Substitutions in a minibinder against a DUF2147 domain-containing protein

The target is a DUF2147 domain-containing protein from Xanthomonadaceae.

Target sequence: MKLSKWVLLLGLLPAVAFAQSGPTGRWKTIDDETGRAKSIVEIRQLDDGSLSGTVVEILQSDRGPNPTCDRCTGANKDKPIQGMTILWGLRADGTNAWAGGTILDPSKGKTYRSKAQLIDNNRLGVSGCVAFICREQVWQRE

Starting binder sequence: EEIPEQDLENFLSSPGFKFDPGFAPPIPIENAKDLRRVLREYMKGMSPEERREFLKEMRKMLREFKERQ

Backbone model:
């Protein structure tokens, strides 16, 4: 009766790749005035379960190819925007939704409370809020 | 001190405008006058300093949005 019972637990290792289609991955940030992609942000899930978003590529910049966060304070002051973490602390808040985070606008050096919602696999609504008023941008999966 | 009506109008007419889903405004918001009334109601419980800081942060958010146009 030993060993004959260890046989088929391996049959339950399906579809791990399906878990990678959620909010994580590379996302184009879209300028909602022009419709053009501004940057690529990579969203990762950290060990504590929160989401973190880092600018990995600049696609469009009025300030040349390597813009810096001149209006930031603290550790981000005058740092390159490429490589900067601009979204952090988002935690699951219902189905395909995250809240409790912070988003930095590196062009203005300003932070807002942030929420996110996966609209579908290729569109992520990312919001910055002041009180009950929010502004959502729809980021597009690369 | 008060947010210019034009800034409220610009915000309301722009793509991506949303209310926090957990907020139930006391009136429907169809225009800048409605939004100003809801903002005044929201601020009723604030001290003068709290109101000043709230309006400062709201103006910053709305100016950022205006500058993208």

All structures and all shifts in binding described here are computed predictions, and none has been checked by experiment.

1. The first candidate makes F23I+E67Q in the starting binder, which serves as the parent sequence until a variant outranks it. Both are loop positions: F23 rests against target F132, and E67 forms a salt bridge with target K108. Predicted binding is reduced, and the pair is dropped. The candidate cannot be placed reliably on the target, so its contacts are unknown. Losing the ring or the negative charge could matter, but this pair cannot separate the two.

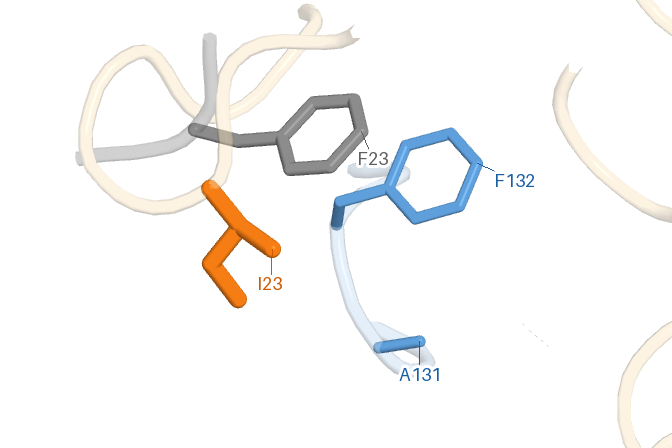
F23I beside target A131 and F132, with the old side chain in gray, the new one in orange and target residues in blue. Here and below, any dashes link polar atoms that lie close in one sampled model; only those that persist from model to model count as bonds in the text.

2. P15N replaces a binder loop proline that has no consistent contact with the target. Predicted binding is essentially unchanged, so the parent sequence stays. Asparagine finds no steady partner either, which suggests that the interface depends little on proline's rigidity here.

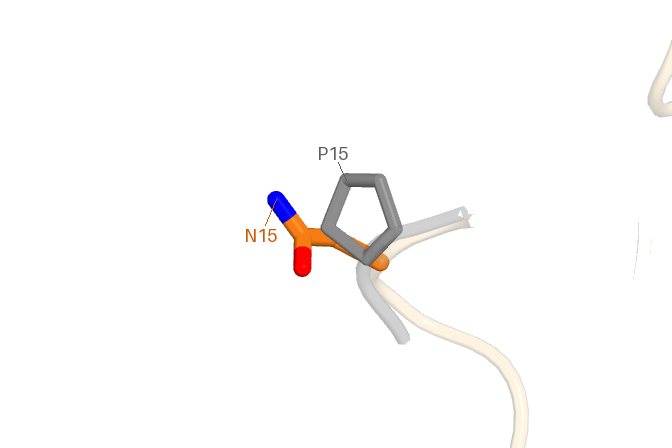
P15N, with no target residue near enough to be drawn.

3. F11I+F17A changes two binder phenylalanines: F11 in helix 1 lies against target I133, while F17 in the strand only grazes target C134. The result is reduced predicted binding, and neither substitution is kept. No dependable model of the complex emerges, so contacts offer no explanation. Removing both rings at once may disturb the binder's own packing, though that would not make either ring essential by itself.

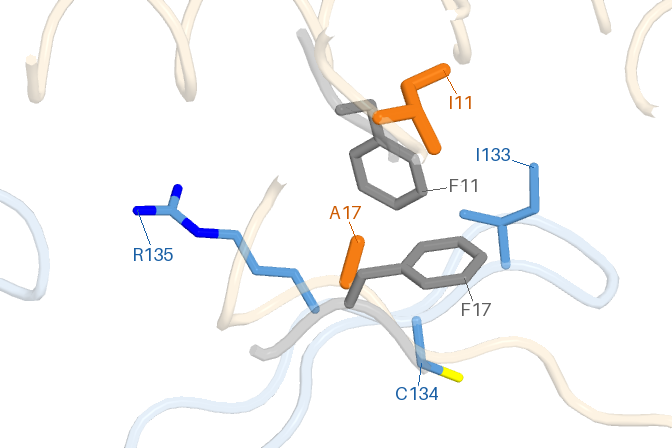
F11I+F17A near target I133, C134 and R135.

4. K60E reverses a charge in helix 3, where the binder's lysine lies against target K110. Predicted binding improves, and this candidate becomes the parent sequence. E60 forms a salt bridge with that same target lysine. The gain probably comes from turning an encounter between two positive side chains into an attraction.

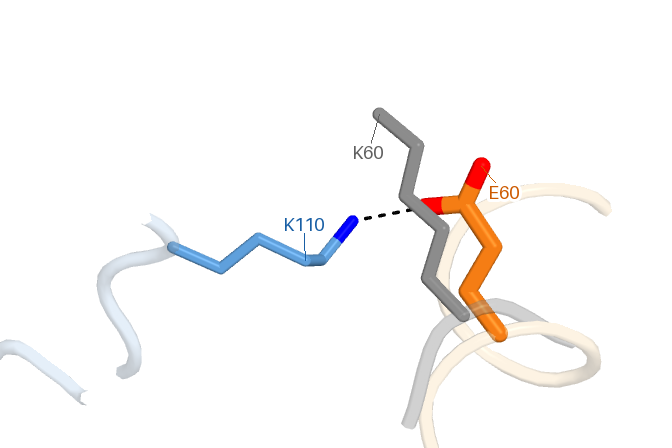
K60E next to target K110.

5. In the binder's strand, F19I replaces a ring that touches target F132 and I133. The candidate is about level with the parent sequence in predicted binding and is not adopted. I19 keeps only the contact with F132, but binder F23 now reaches target R113, and binder A24 meets target F132. These adjustments in the adjoining loop may offset what the smaller side chain gives up.

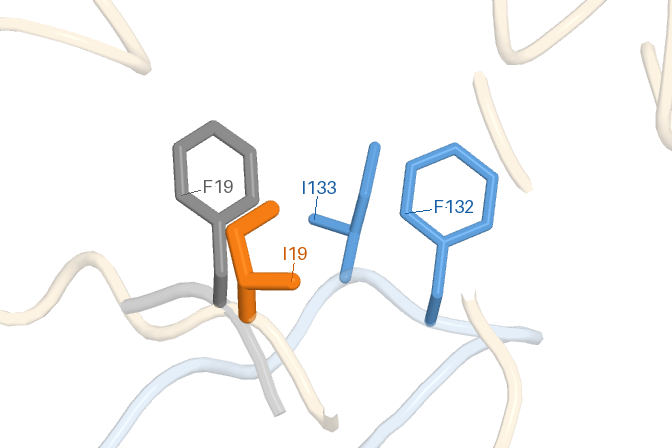
F19I with target F132 and I133.

6. G16E+R68Q alters two binder loops. G16 makes a backbone hydrogen bond with the backbone of target E136, while R68 forms a salt bridge with target D105 and lies against the like-charged target R135. Predicted binding is greatly reduced, and both substitutions are discarded. The bound arrangement is too uncertain to read. Glutamate might strain a backbone shape suited to glycine or repel target E136, and glutamine cannot form a salt bridge, but neither change is tested alone.

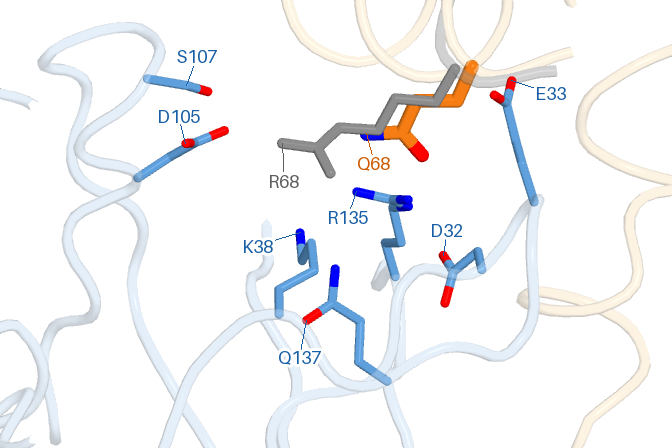
R68Q among target residues including E33, D105 and R135.

7. M61F puts an aromatic ring in helix 3, where methionine contacts target Y112, V130 and I133. Predicted binding improves by a wide margin, and F61 joins E60 in the parent sequence. The ring retains those partners and adds target G128, C134 and R135, although binder F54 loses contact with target V130. A broad, rigid side chain seems to cover this largely nonpolar face of the target's strands more fully than flexible methionine does.

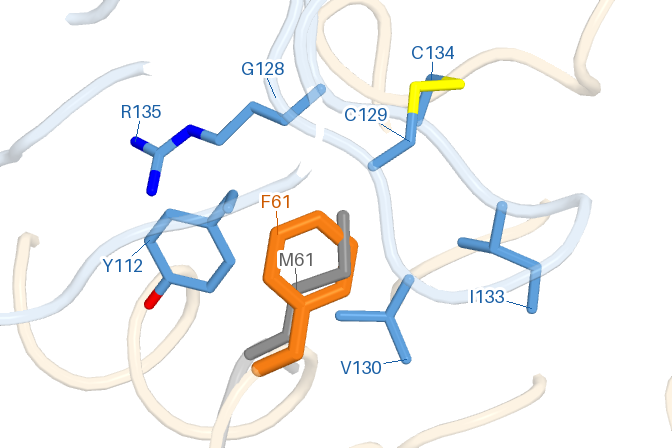
M61F against target Y112, V130, I133, R135 and their neighbors.

8. Q69N shortens the binder's C-terminal residue, which has a backbone hydrogen bond to target E33. There is no appreciable change in predicted binding, and Q69 is retained. N69 has no lasting contact with the target, so the bond at this chain end probably contributes little.

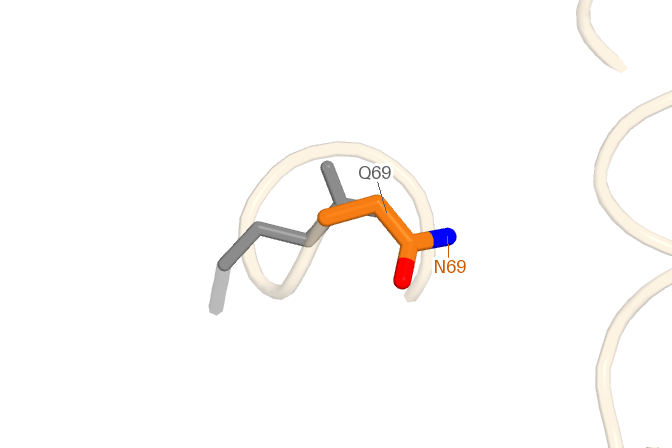
Q69N, with no target residue close enough to appear.

9. D20M changes the loop residue just after the binder's strand. The aspartate touches target K115 and F132, making a salt bridge with the first and a backbone-to-backbone hydrogen bond with the second. This substitution reduces predicted binding and is set aside. Methionine keeps the backbone bond and both packing partners and adds target C129 and C134, while binder P21 also reaches target K115. The salt bridge is gone, however, and the extra packing apparently cannot make up for it.

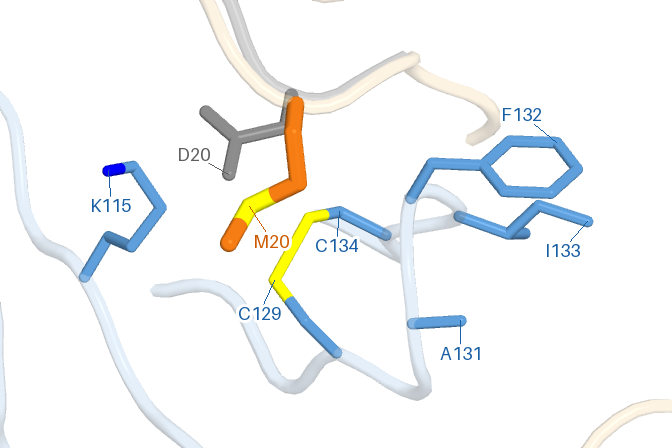
D20M with target K115, C129, F132, C134 and nearby residues.

10. K18L replaces a binder strand lysine that pairs its backbone with target C134 and lies along target E136 in a salt bridge. Predicted binding holds about steady, so the parent sequence keeps K18. Leucine preserves the backbone bond and the packing on E136 without the charge. Unlike the salt bridge at binder D20, this one appears dispensable, perhaps because strand pairing does most of the work here.

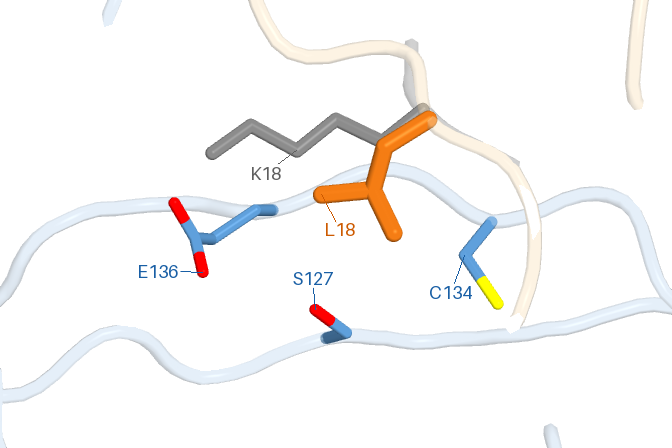
K18L alongside target S127, C134 and E136.

11. F54Y adds a hydroxyl to a helix 3 ring that sits against target A131. Predicted binding is reduced, and F54 stays. Tyrosine still touches A131 and also reaches target V130, so the contacts alone do not explain the loss. The hydroxyl may crowd a snug site or become buried without a hydrogen-bonding partner.

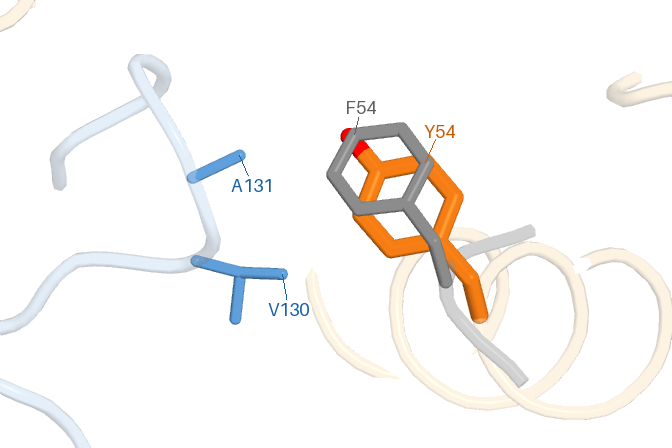
F54Y beside target V130 and A131.

12. F17D places a negative charge in the binder's strand, where phenylalanine only brushes target C134. Predicted binding is about the same, and the substitution is not carried forward. D17 sits near the like-charged target E136, which loses its backbone bond to binder G16 along with its packing and salt bridge with binder K18. That so much can shift without a clear penalty suggests that this edge of the interface is forgiving.

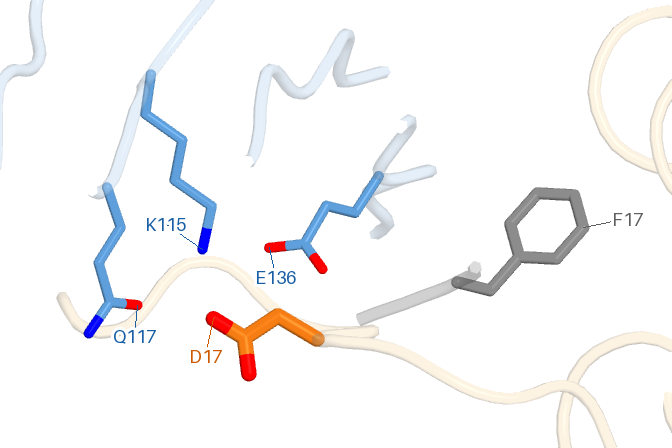
F17D near target K115, Q117 and E136.

13. In helix 3, E57V exchanges a glutamate that leans on target V130 for a small hydrophobic residue. It leaves predicted binding effectively unchanged, and the parent sequence stands. Valine touches the same target residue. The carbon portion of glutamate probably already supplies what this contact needs.

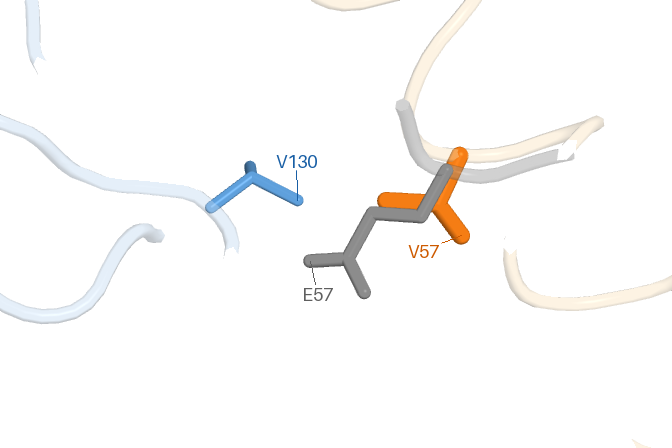
E57V next to target V130.

14. F61P replaces the helix 3 ring that spans target Y112, G128, V130, I133, C134 and R135. A large reduction in predicted binding follows, and F61 is retained. Proline touches only V130. Binder E57 also loses its contact with target V130, and binder E64 loses its hydrogen bond to target Y112. Proline is small and lacks the amide hydrogen a helix uses, so it likely both vacates the patch and distorts the neighboring turns.

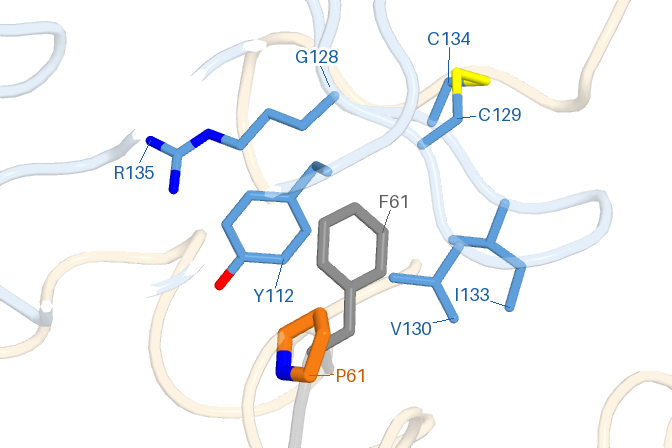
F61P facing target Y112, V130, I133, R135 and adjacent residues.

15. F54W+R68H enlarges the binder ring that contacts target A131 and replaces the loop arginine lying against positively charged target R135. Together they reduce predicted binding, and neither is kept. W54 still meets A131, while H68 rests on target E33 instead of R135. Crowding at binder position 54 would agree with the F54Y result, but the loss of arginine could also be responsible.

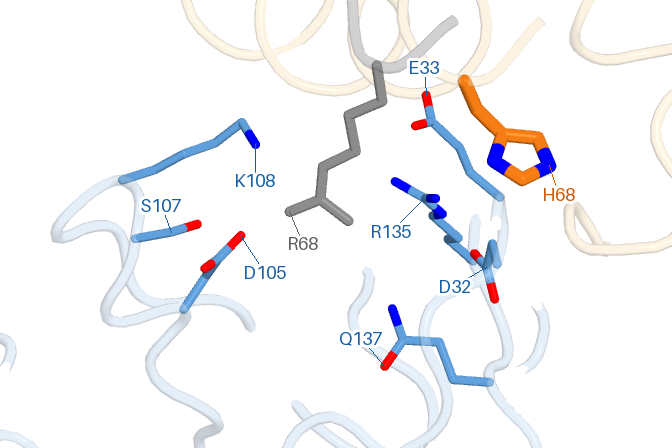
R68H with target E33, D105, R135 and surrounding residues.

16. F11V shrinks the helix 1 side chain that rests on target I133. Predicted binding is improved, and V11 enters the parent sequence. Valine itself hardly reaches I133, but binder F17 and L62 now both settle against that target residue. The smaller side chain may give its neighbors room to close in. The earlier F11I+F17A candidate lacked the F17 ring, which could be one reason it fared differently.

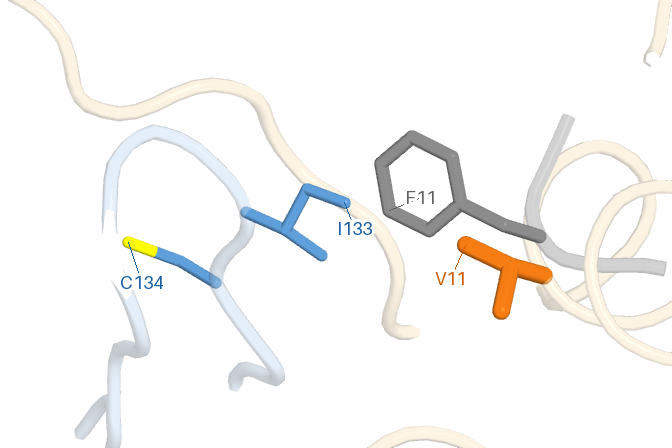
F11V near target I133 and C134.

17. F19L+V38A trims two binder side chains that both touch target F132, one from the strand and one from helix 2. The pair improves predicted binding, and both pass into the parent sequence. L19 and A38 each still contact F132, while binder D20 gains packing against target K115 and binder L35 reaches target I133. A less bulky lining may let the target's ring seat more comfortably, although the benefit cannot be assigned to either substitution.

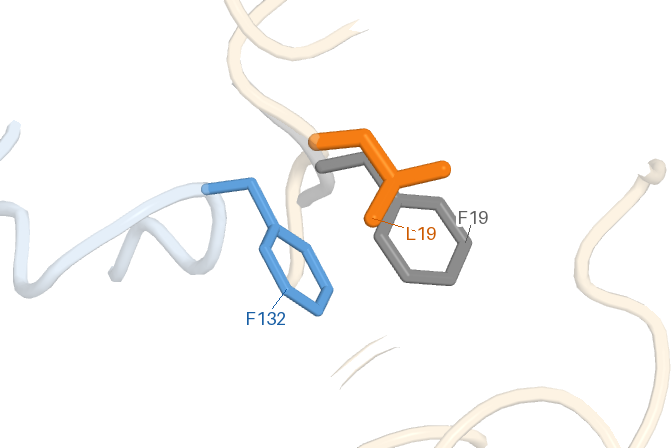
F19L against target F132.

18. K18Y+F23I changes the binder's strand and the loop after it. K18 has a backbone bond with target C134 and both packing and a salt bridge with target E136, while F23 touches target F132. Predicted binding is roughly unchanged, so the pair is not taken up. Y18 keeps the backbone bond, trading E136 for packing on target S127 and C134 and a hydrogen bond to S127, and I23 still touches F132. Binder V11 and L19 gain contact with target I133 as binder L62 loses it, and binder F17 meets target R135. Gains and losses may simply balance.

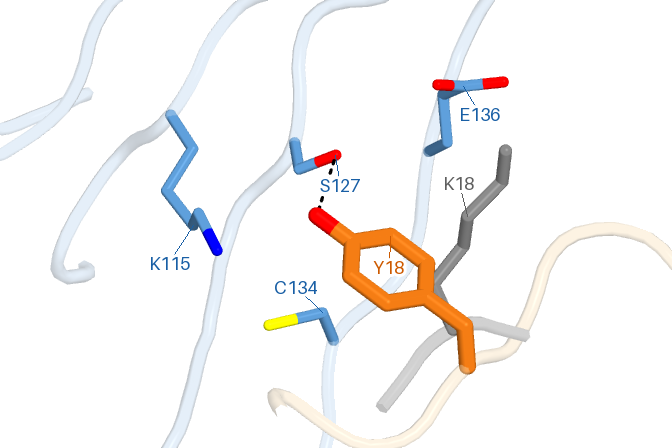
K18Y with target K115, S127, C134 and E136.

The best design overall is candidate 17, which carries F11V+F19L+V38A+K60E+M61F. Its predicted binding is greatly improved over the starting binder's, and its interface is modelled with confidence.

Final binder sequence: EEIPEQDLENVLSSPGFKLDPGFAPPIPIENAKDLRRALREYMKGMSPEERREFLKEMREFLREFKERQ

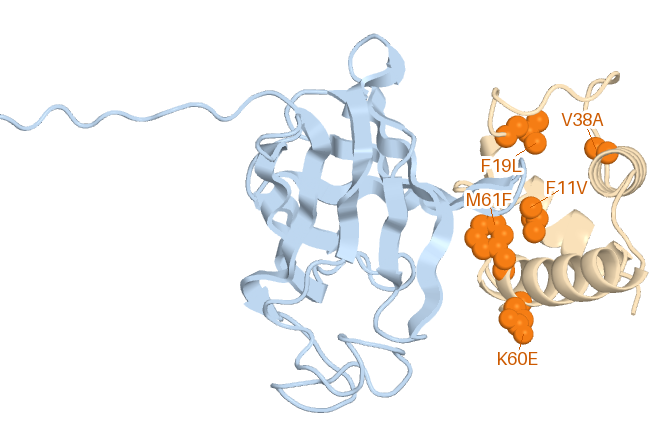
The whole final complex, with the target in pale blue, the binder in pale orange and side chains that differ from the start as orange spheres.

The predictions favor a binder that surrounds the target's hydrophobic stretch from V130 to I133. Binder L19, F23, L35, A38, L39 and Y42 gather around target F132, while the backbones of binder G16, K18 and D20 pair with target E136, C134 and F132. Binder position 61 shows the clearest preference: phenylalanine, lying across the target's strands from Y112 to R135, ranks far above methionine or proline. Elsewhere, smaller nonpolar residues can fit better, as with valine at binder position 11 and the combination of leucine at 19 with alanine at 38.

Negative charge is favored at binder position 20, which pairs with target R113 and K115 in the final model. Glutamate is also preferred to lysine at binder position 60, although its salt bridge with target K110 is not among the final contacts. Binder positions 15, 17, 18, 57 and 69 tolerate the single substitutions tried. The predictions argue against proline at binder position 61, methionine in place of the acid at 20 and tyrosine in place of phenylalanine at 54. They also suggest caution in changing binder G16, E67 or R68, where the evidence comes only from paired substitutions.